Scientist: The target is the small ribosomal subunit protein bS6c from Florideophyceae: MFLNTYEIVYILRPNTTEKVNLEIVSEYKNLIKKNGGYDICVQHRGRRHLSYNIKQYYDAIYVQMTFKGNGQMIGMIEKSMKFNEYIIRYLTTRQDKVIEPTITV

The starting nanobody, numbered sequentially along its chain, is: EVQLVESGGGVVQPGGSLRLSCAASGSSSIVLDRAWYRQAPGKQRELVALISLGGSTDSADSVKGRFTISRVNAKDTVYLQMNSLRPEDTALYYCYMDIVRGGRDYDYWGQGTLVTVSS

This is the structural model for those sequences.
């Protein structure tokens, strides 16, 4: 069921090229597309300094992605991100009340 | 403004081949993925084949081994080689492109090119 909007904010290692970062983001967009997700919106927030170091990094590249999908899809994405050496951290949030695209603003 | 123009559609017999092409114009942004989708009458649009920024390809199970996506970045053009065509491949085929501009991703679609496979 594709009734919910999800947001995933994830941060990438700062020592990668822009091309590699875009390829990683594309991998997750394609995972969503292949599983029937839609309305994928990506914002590349850029390099930002971390308020504390994570895995020996003091800065990271932030990506914000929203899409229509379900919990199974979130499980697949999070499993993939957990084992992706380029991803330092991720946080998934479900956006309530965005369930009818013909009447949403 | 980005425009996608498909060509190469037509009528072909079962077992035949066609090559679709899709030229992009008006983009000064980084091109991410190129893809082909199709929509048969009464069905939802479905992904047929995709080629990523890094050059890796994927295709729908129904067309694996028969359809090959490729691209020539110098011409801003993506191709779909369709071999061993079947009547169930009859559909309107849409070119797809996404880009990054100003920190956001944008999707673009062509108007479609008709492929008819009939005896």
């Amino acid at each position: 069921m594709f009734l919910n909007t999800y947001e995933i904010v994830y941060i990438l290692r700062p020592n990668t090229t822009e091309k590699v970062n875009l390829e990683i983001v594309s991998e997750y967009k394609n995972l969503i597309k292949k599983n029937g997700g839609y309305d994928i919106c990506v914002q590349h927030r850029g390099r930002r300094h971390l308020s504390y170091n994570i895995k020996q990094y003091y800065d990271a590249i932030y990506v914000q992605m929203t899409f229509k999908g379900n919990g199974q899809m979130i499980g697949m994405i999070e499993k993939s991100m957990k084992f992706n050496e380029y991803i330092i951290r991720y946080l998934t949030t479900r956006q309530d009340k965005v369930i009818e695209p013909t009447i949403t603003v | 403004e980005v425009q996608l123009v498909e060509s190469g559609g037509g009528v072909v017999q079962p077992g035949g081949s066609l090559r679709l092409s899709c030229a992009a114009s008006g983009s000064s942004s980084i091109v991410l993925d190129r893809a082909w989708y199709r929509q048969a009458p009464g069905k939802q649009r479905e992904l047929v084949a995709l080629i990523s920024l890094g050059g890796s390809t994927d295709s729908a199970d129904s067309v694996k081994g028969r359809f090959t996506i490729s691209r020539v970045n110098a011409k801003d053009t993506v191709y779909l080689q369709m071999n061993s065509l079947r009547p169930e491949d009859t559909a309107l085929y849409y070119c797809y492109m996404d880009i990054v501009r100003g920190g956001r991703d944008y999707d673009y679609w062509g108007q479609g090119t008709l492929v008819t496979v009939s005896s």

Colleague: Every structure and effect here is a computer prediction, with no lab measurement behind it.

Scientist: What does I30Q/V100A do to the nanobody?

Colleague: Predicted binding is essentially unchanged, so the starting design remains the parent sequence. In the binder, I30 in CDR1 rests against the target's helix residue L22, and V100 in CDR3 against the strand residue H44. The new glutamine and alanine only graze L22. Thinning these contacts costs little, which suggests that neither is a main anchor.

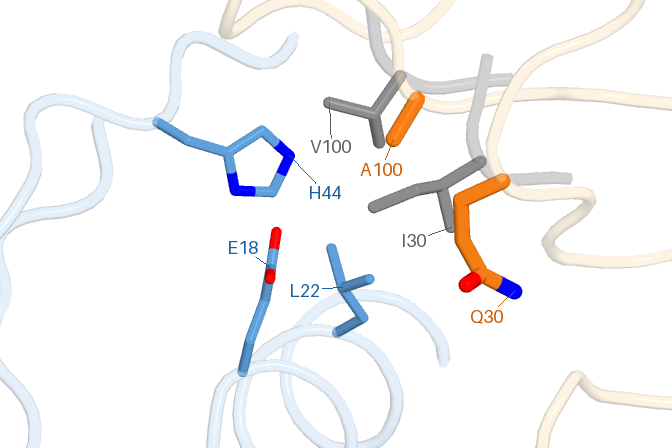
I30Q/V100A near target E18, L22 and H44, with old side chains in gray, new ones in orange and target residues in blue. Throughout, dashed lines are the polar contacts of just the one model drawn; the text follows the consensus of the predictions, so the two can differ.

Scientist: How about L32F/L50M/G103N?

Colleague: That mutant is predicted to be strongly deleterious. In the parent sequence, L32 in CDR1 lies against target L22, L50 in CDR2 against target N30, and the backbone of G103 in CDR3 hydrogen-bonds to that of target H44. The mutant has no reliable docked structure, so its contacts cannot be read. The bulkier phenylalanine might crowd the helix, but any of the three replacements could be responsible.

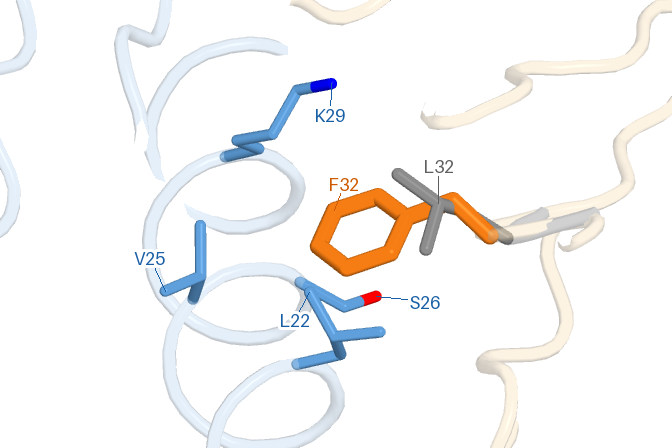
L32F beside target L22, V25, S26 and K29.

Scientist: And L32W/D105E?

Colleague: Predicted binding is sharply reduced. Besides putting a large ring where binder L32 meets target L22, this alters a well-connected CDR3 residue. D105 forms a salt bridge with target K29, hydrogen-bonds to H44, and both leans on V42 and pairs with its backbone. Glutamate keeps the charge but reaches farther, which may spoil that fit. With no dependable placement for the mutant, I cannot separate this from the tryptophan's effect.

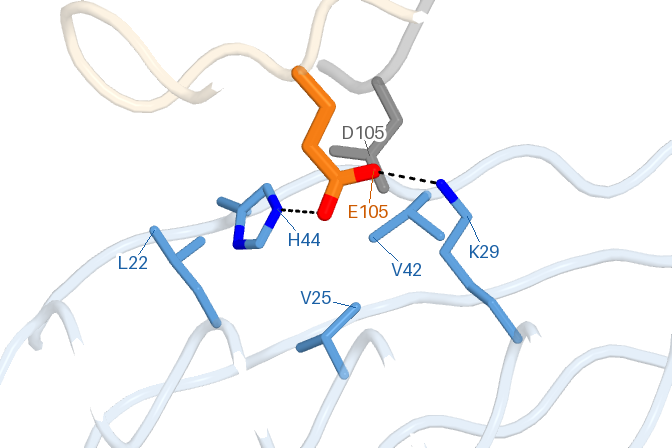
D105E among target L22, V25, K29, V42 and H44.

Scientist: What happens with L32I/D105P?

Colleague: It is computed to be highly unfavorable, and again the binding arrangement is uncertain. Isoleucine is a modest change of shape next to target L22. Proline at binder position 105, however, has neither a charge for target K29 nor a backbone NH to donate, so it could disturb the pairing with V42. That makes it a plausible cause, though not an isolated one.

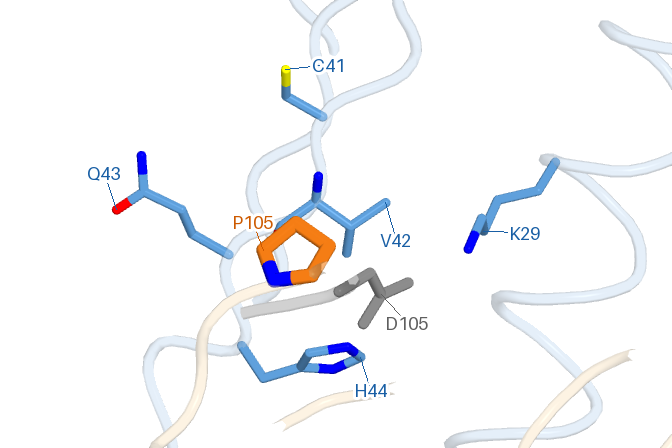
D105P laid onto the earlier design's pose, near target K29, V42, Q43 and H44.

Scientist: Where does G54D/R104T/D105I come out?

Colleague: Predicted binding falls far below that of the parent sequence. Binder G54 in CDR2 just brushes target E23, so an aspartate there could bring like charges together. Threonine shortens the R104 side chain that lies along target Q43, and isoleucine removes the carboxylate that D105 offers K29 and H44. These are only candidate explanations, since the mutant settles into no trustworthy complex.

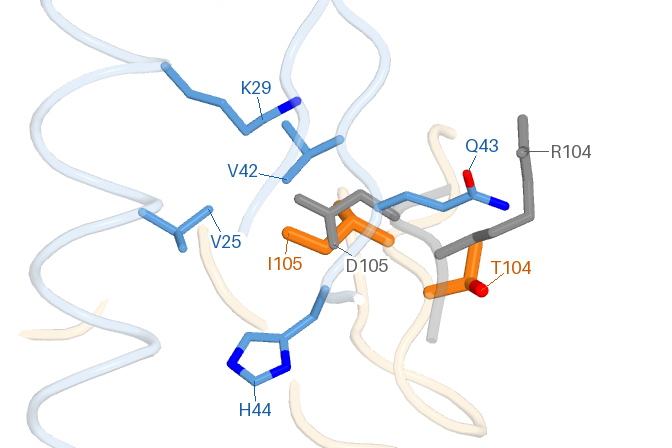
D105I and R104T near target K29, V42, Q43 and H44.

Scientist: What about D58W on its own?

Colleague: Predicted binding is greatly improved, and this mutant becomes the parent sequence. D58 in the binder's CDR2 sits against target K34 and forms a salt bridge with it. Tryptophan gives up the charge pair but keeps the packing. Lysine has a long hydrocarbon stem, and I infer that covering it with a broad, uncharged surface is worth more here than an exposed salt bridge.

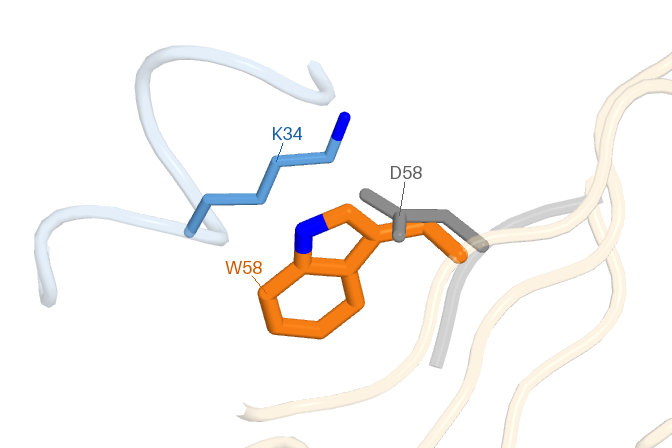
D58W next to target K34.

Scientist: From there, what does V100D do?

Colleague: It is predicted to be deleterious. In the current parent sequence, binder V100 rests on target L22. Aspartate still reaches that leucine, but it also brings a negative charge close to target E18. Repulsion, together with a poor match between a carboxylate and a hydrophobic neighbor, probably explains the loss.

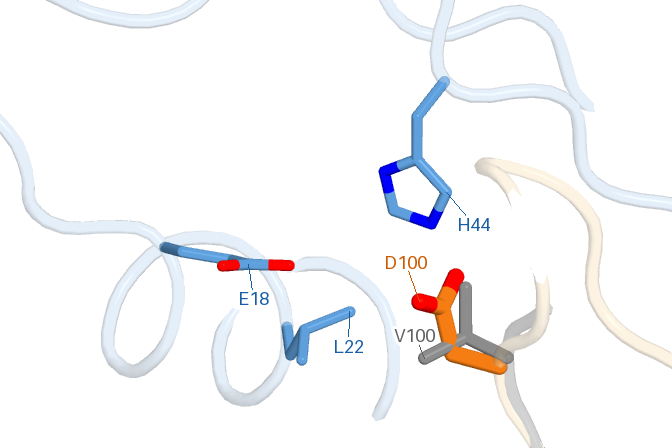
V100D with target E18, L22 and H44.

Scientist: And L50H/V100F?

Colleague: The pair is computed to be very unfavorable. Locally it looks attractive: histidine at binder position 50 stays against target N30 and adds a hydrogen bond, while phenylalanine at 100 reaches H44 as well as L22. Elsewhere, though, binder D33 and D98 lose the salt bridges they make with target K33 in the parent sequence. One or both larger residues may shift the binder enough to cost more than they add.

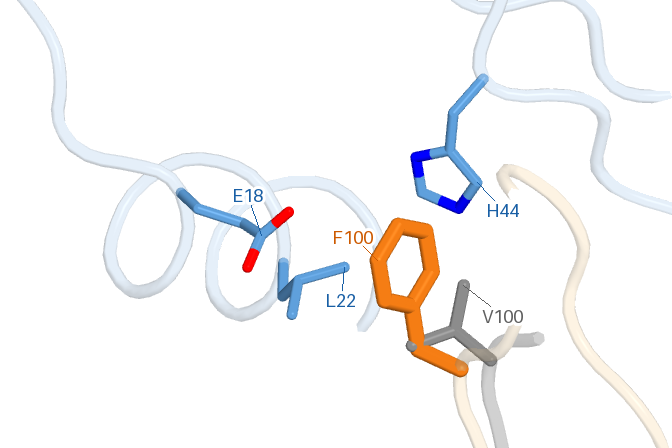
V100F near target E18, L22 and H44.

Scientist: How does W58Q fare?

Colleague: Predicted binding drops steeply. The binder loses the tryptophan ring that covers target K34, and the mutant cannot be docked with any certainty. Because this is a single replacement, the loss belongs to position 58. Glutamine is uncharged, but that alone is evidently not enough.

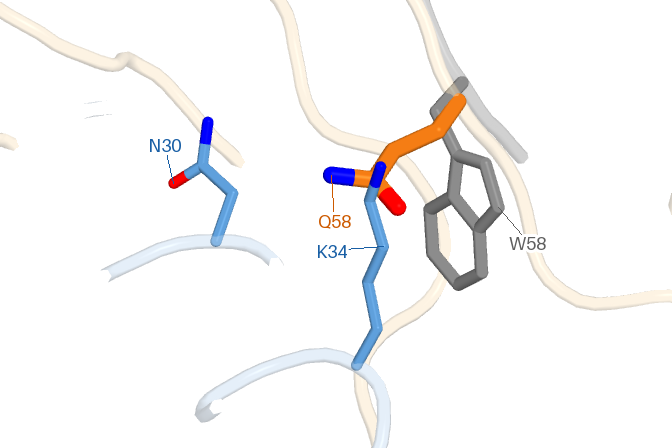
W58Q laid onto the earlier design's pose, beside target N30 and K34.

Scientist: What is the effect of L32P/D33G/L50N?

Colleague: A large deleterious effect is predicted. Binder D33 in CDR1 hydrogen-bonds to target S26 and N30 and pairs with K33, none of which glycine has a side chain to do. The leucines that meet target L22 and N30 go too, and proline beside glycine could reshape CDR1. No credible complex emerges, so the blame cannot be divided.

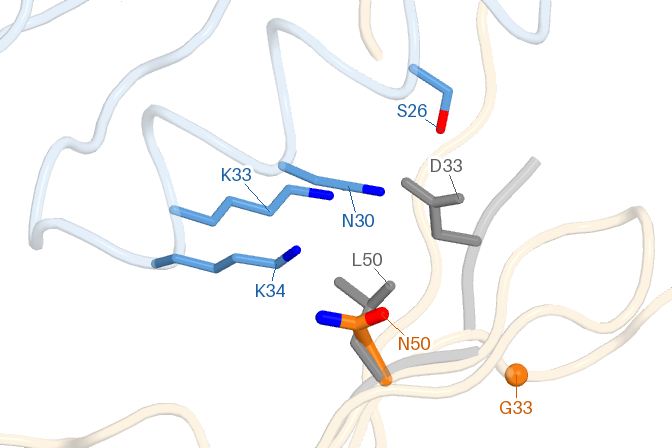
L50N and D33G laid onto the earlier design's pose, near target S26, N30, K33 and K34.

Scientist: What do you see for L53I/G54K?

Colleague: This one is predicted to be beneficial, and it is carried forward as the parent sequence. In CDR2, binder L53 touches target L22 and E23, whereas isoleucine keeps only E23. Lysine at 54 now lies against E23, which glycine hardly reached. Added surface and a positive charge near a glutamate could both help, although no salt bridge is modelled and the two replacements share the credit.

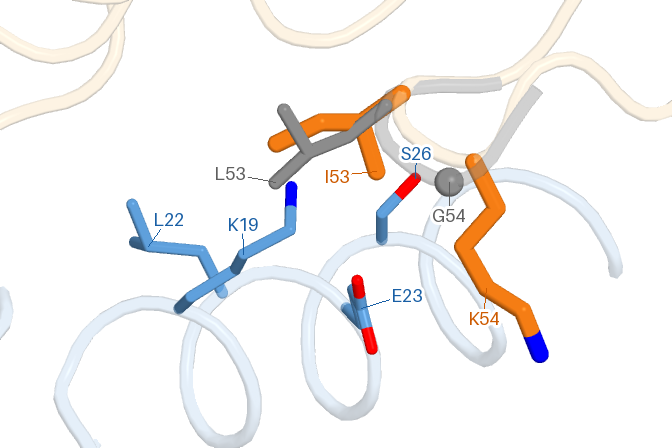
L53I/G54K beside target K19, L22, E23 and S26.

Scientist: And L50N/S52E on that background?

Colleague: Predicted binding is reduced. Asparagine at binder position 50 trades leucine's packing on target N30 for a hydrogen bond. Glutamate at 52, also in CDR2, presses against N30 and hydrogen-bonds to it, where serine made only a glancing contact. Meanwhile binder D33 loses its hydrogen bond to target S26. Extra polar partners for N30 apparently do not make up for what is lost.

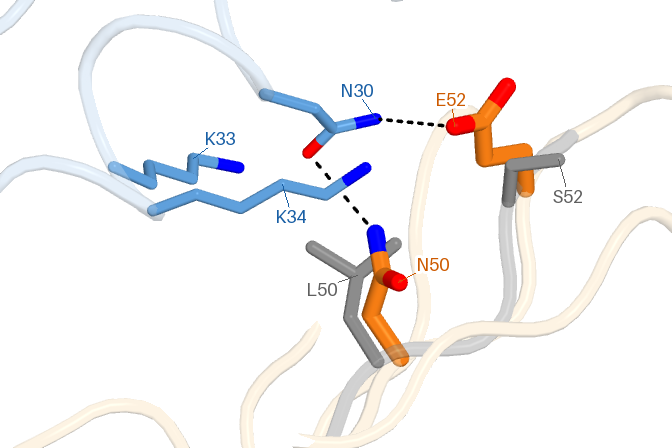
S52E and L50N near target N30, K33 and K34.

Scientist: Does W58Q behave differently now that I53 and K54 are present?

Colleague: It is again computed to be strongly unfavorable. This time there is a structure to read, and the binder's glutamine only skims target N30 and K34, where tryptophan sits firmly on K34. Binder I53 gains contact with target L22 without rescuing the mutant. That supports the idea that packing on K34 is what position 58 contributes.

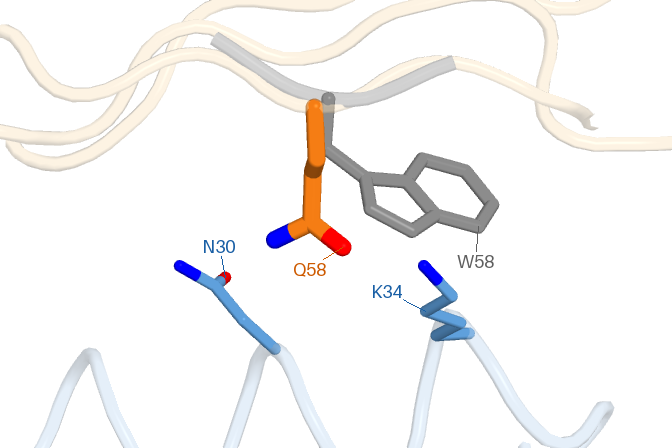
W58Q with target N30 and K34.

Scientist: What about Y96W?

Colleague: It is predicted to be neutral, and the parent sequence keeps its tyrosine. Y96 in the binder's CDR3 lies against target K33 and hydrogen-bonds to it. Tryptophan retains only the packing, binder D33 and D98 lose their salt bridges to K33, and binder I53 picks up target L22. The added contact may compensate. It also shows that losing those salt bridges need not be costly, so they are an incomplete explanation for L50H/V100F.

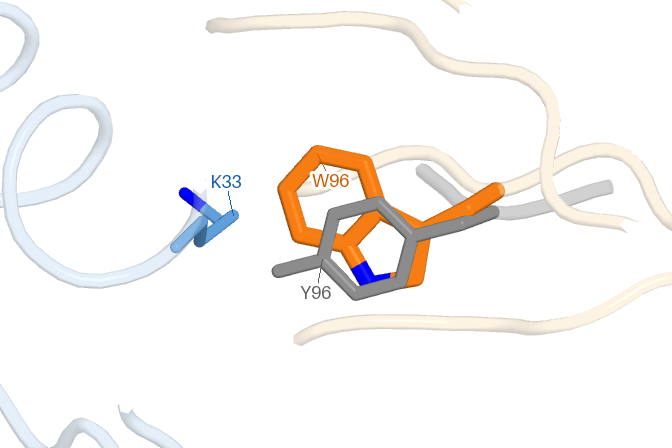
Y96W against target K33.

Scientist: How does V31T/D33S/G103E turn out?

Colleague: Predicted binding is improved, making this the new parent sequence. Binder D33 at this stage hydrogen-bonds to target S26 and forms a salt bridge with K33. Serine gives up the salt bridge and hydrogen-bonds to both S26 and N30, so a small hydroxyl may suit this polar stretch of helix. Position 31 in CDR1 has no lasting target contact as valine or threonine, and E103 keeps glycine's backbone bond to target H44. Binder L32 also eases away from target L22. Serine makes the most visible difference, but the gain belongs to the set.

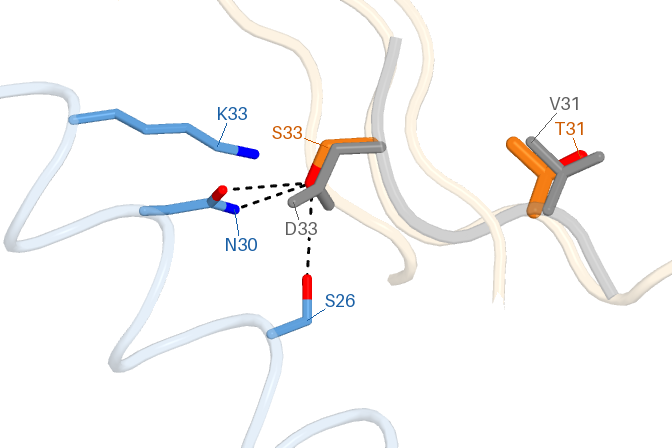
D33S and V31T near target S26, N30 and K33.

Scientist: What does I53M/W58N do?

Colleague: The computed effect is about neutral, so neither replacement is kept. Methionine at binder position 53 reaches target L22 as well as E23, and asparagine at 58 still sits against K34. Binder S33 switches its hydrogen bonding from target S26 and N30 to K33.

Scientist: Why would asparagine be tolerated when glutamine is not?

Colleague: It keeps the K34 contact that glutamine lets slip, though the contacts do not explain why. Methionine could also be offsetting a loss, and the background differs. Either way, a ring at 58 is not indispensable in every sequence.

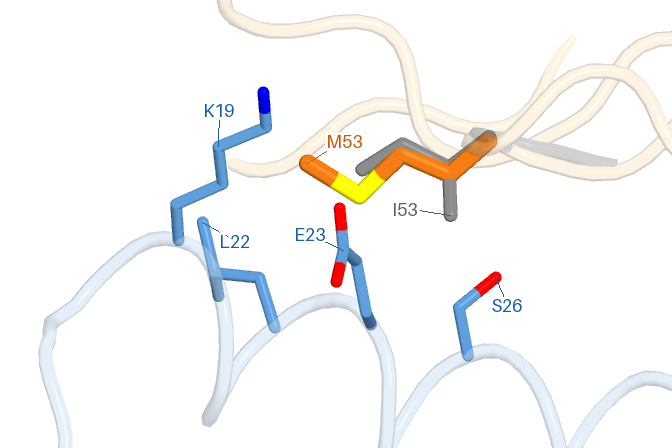
I53M beside target K19, L22, E23 and S26.

Scientist: And L32D/L50Y?

Colleague: That mutant is computed to be unfavorable. Binder L32 now only brushes target L22, S26 and K29, whereas aspartate nestles against S26, hydrogen-bonds to it and forms a salt bridge with K29. Tyrosine at 50 extends from target N30 to K34, and binder I53 gains S26. These richer contacts do not account for the decline. Stripping water from a new charge or fitting a larger ring could carry a cost, but that is conjecture.

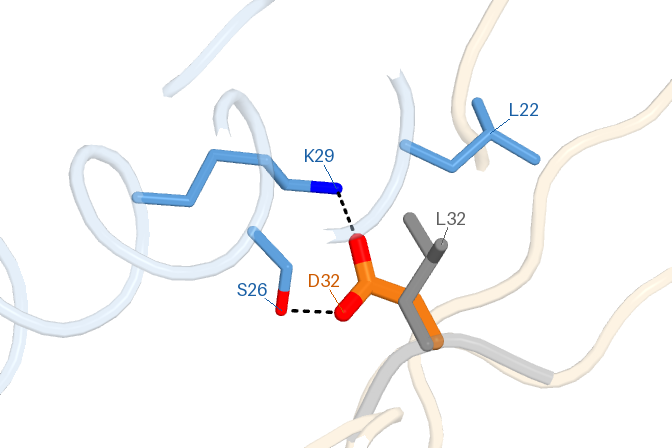
L32D with target L22, S26 and K29.

Scientist: What happens with W58D/E103G/D105V?

Colleague: Predicted binding is greatly reduced. Aspartate at binder position 58 restores the salt bridge to target K34, and glycine at 103 keeps the backbone bond to H44. Valine at 105 still pairs with the V42 backbone and touches V42 and K29, but loses the K29 salt bridge and the H44 hydrogen bond. Binder Y96 and D107 engage K29 instead. Since D58W alone is a large predicted gain, its reversal probably contributes, which leaves the valine's share unknown.

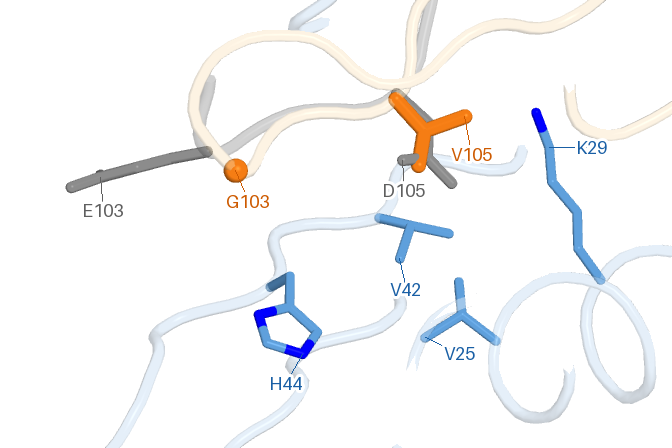
D105V and E103G near target V25, K29, V42 and H44.

Scientist: What about W58Y?

Colleague: Predicted binding is effectively unchanged, and tryptophan stays. The binder's tyrosine lies against target K34 much as tryptophan does, so either flat aromatic face seems able to cover the lysine.

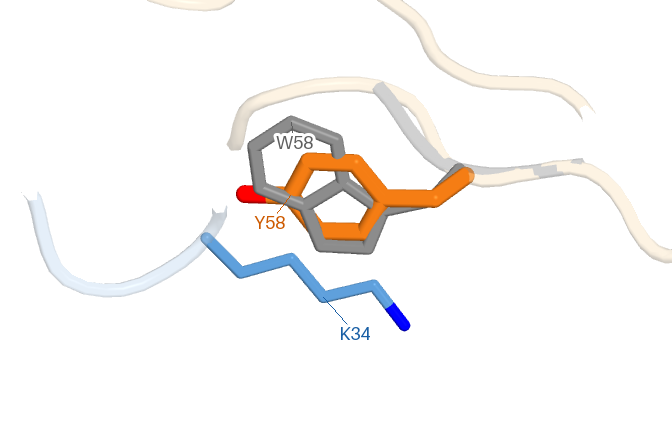
W58Y beside target K34.

Scientist: Which design comes out best overall?

Colleague: The one carrying V31T/D33S/L53I/G54K/D58W/G103E. It has a confidently modelled interface and far better predicted binding than the start. Its sequence is: EVQLVESGGGVVQPGGSLRLSCAASGSSSITLSRAWYRQAPGKQRELVALISIKGSTWSADSVKGRFTISRVNAKDTVYLQMNSLRPEDTALYYCYMDIVRGERDYDYWGQGTLVTVSS

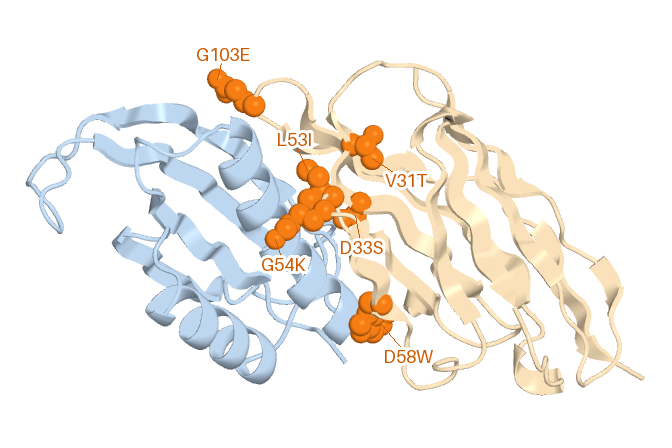
The whole final complex, with the target in pale blue, the binder in pale orange and the side chains that differ from the start as orange spheres.

Scientist: So what does this target want from a binder?

Colleague: The predictions favor covering the helical face from target L22 to K34 while CDR3 pairs its backbone with the neighboring strand at V42 and H44. The clearest preference is at binder position 58, for an uncharged side chain that packs on target K34. Tryptophan and tyrosine serve, and asparagine is tolerated alongside M53, while aspartate and glutamine fare much worse.

Along the helix, the predictions favor binder I53 with K54 against target E23, and a small hydrogen-bonding serine at 33 facing S26 and N30, though each gain comes from a combination. An aromatic residue at binder 96 lies on target K33, framework L47 meets K33 and K34, and D98 pairs with K29 and K33. On the strand, binder R104 rests on target Q43, and D105 links V42 and H44 to K29. Keeping D105, L50 and L32 is the cautious choice, since every mutant that changes them has lower predicted binding, although none changes them alone.

Binder positions 30 and 100 can give up some packing near target L22, but the predictions argue against a negative charge at 100, close to target E18. They also argue against adding hydrogen bonds or salt bridges for their own sake, as several mutants gain them and still rank below the parent sequence.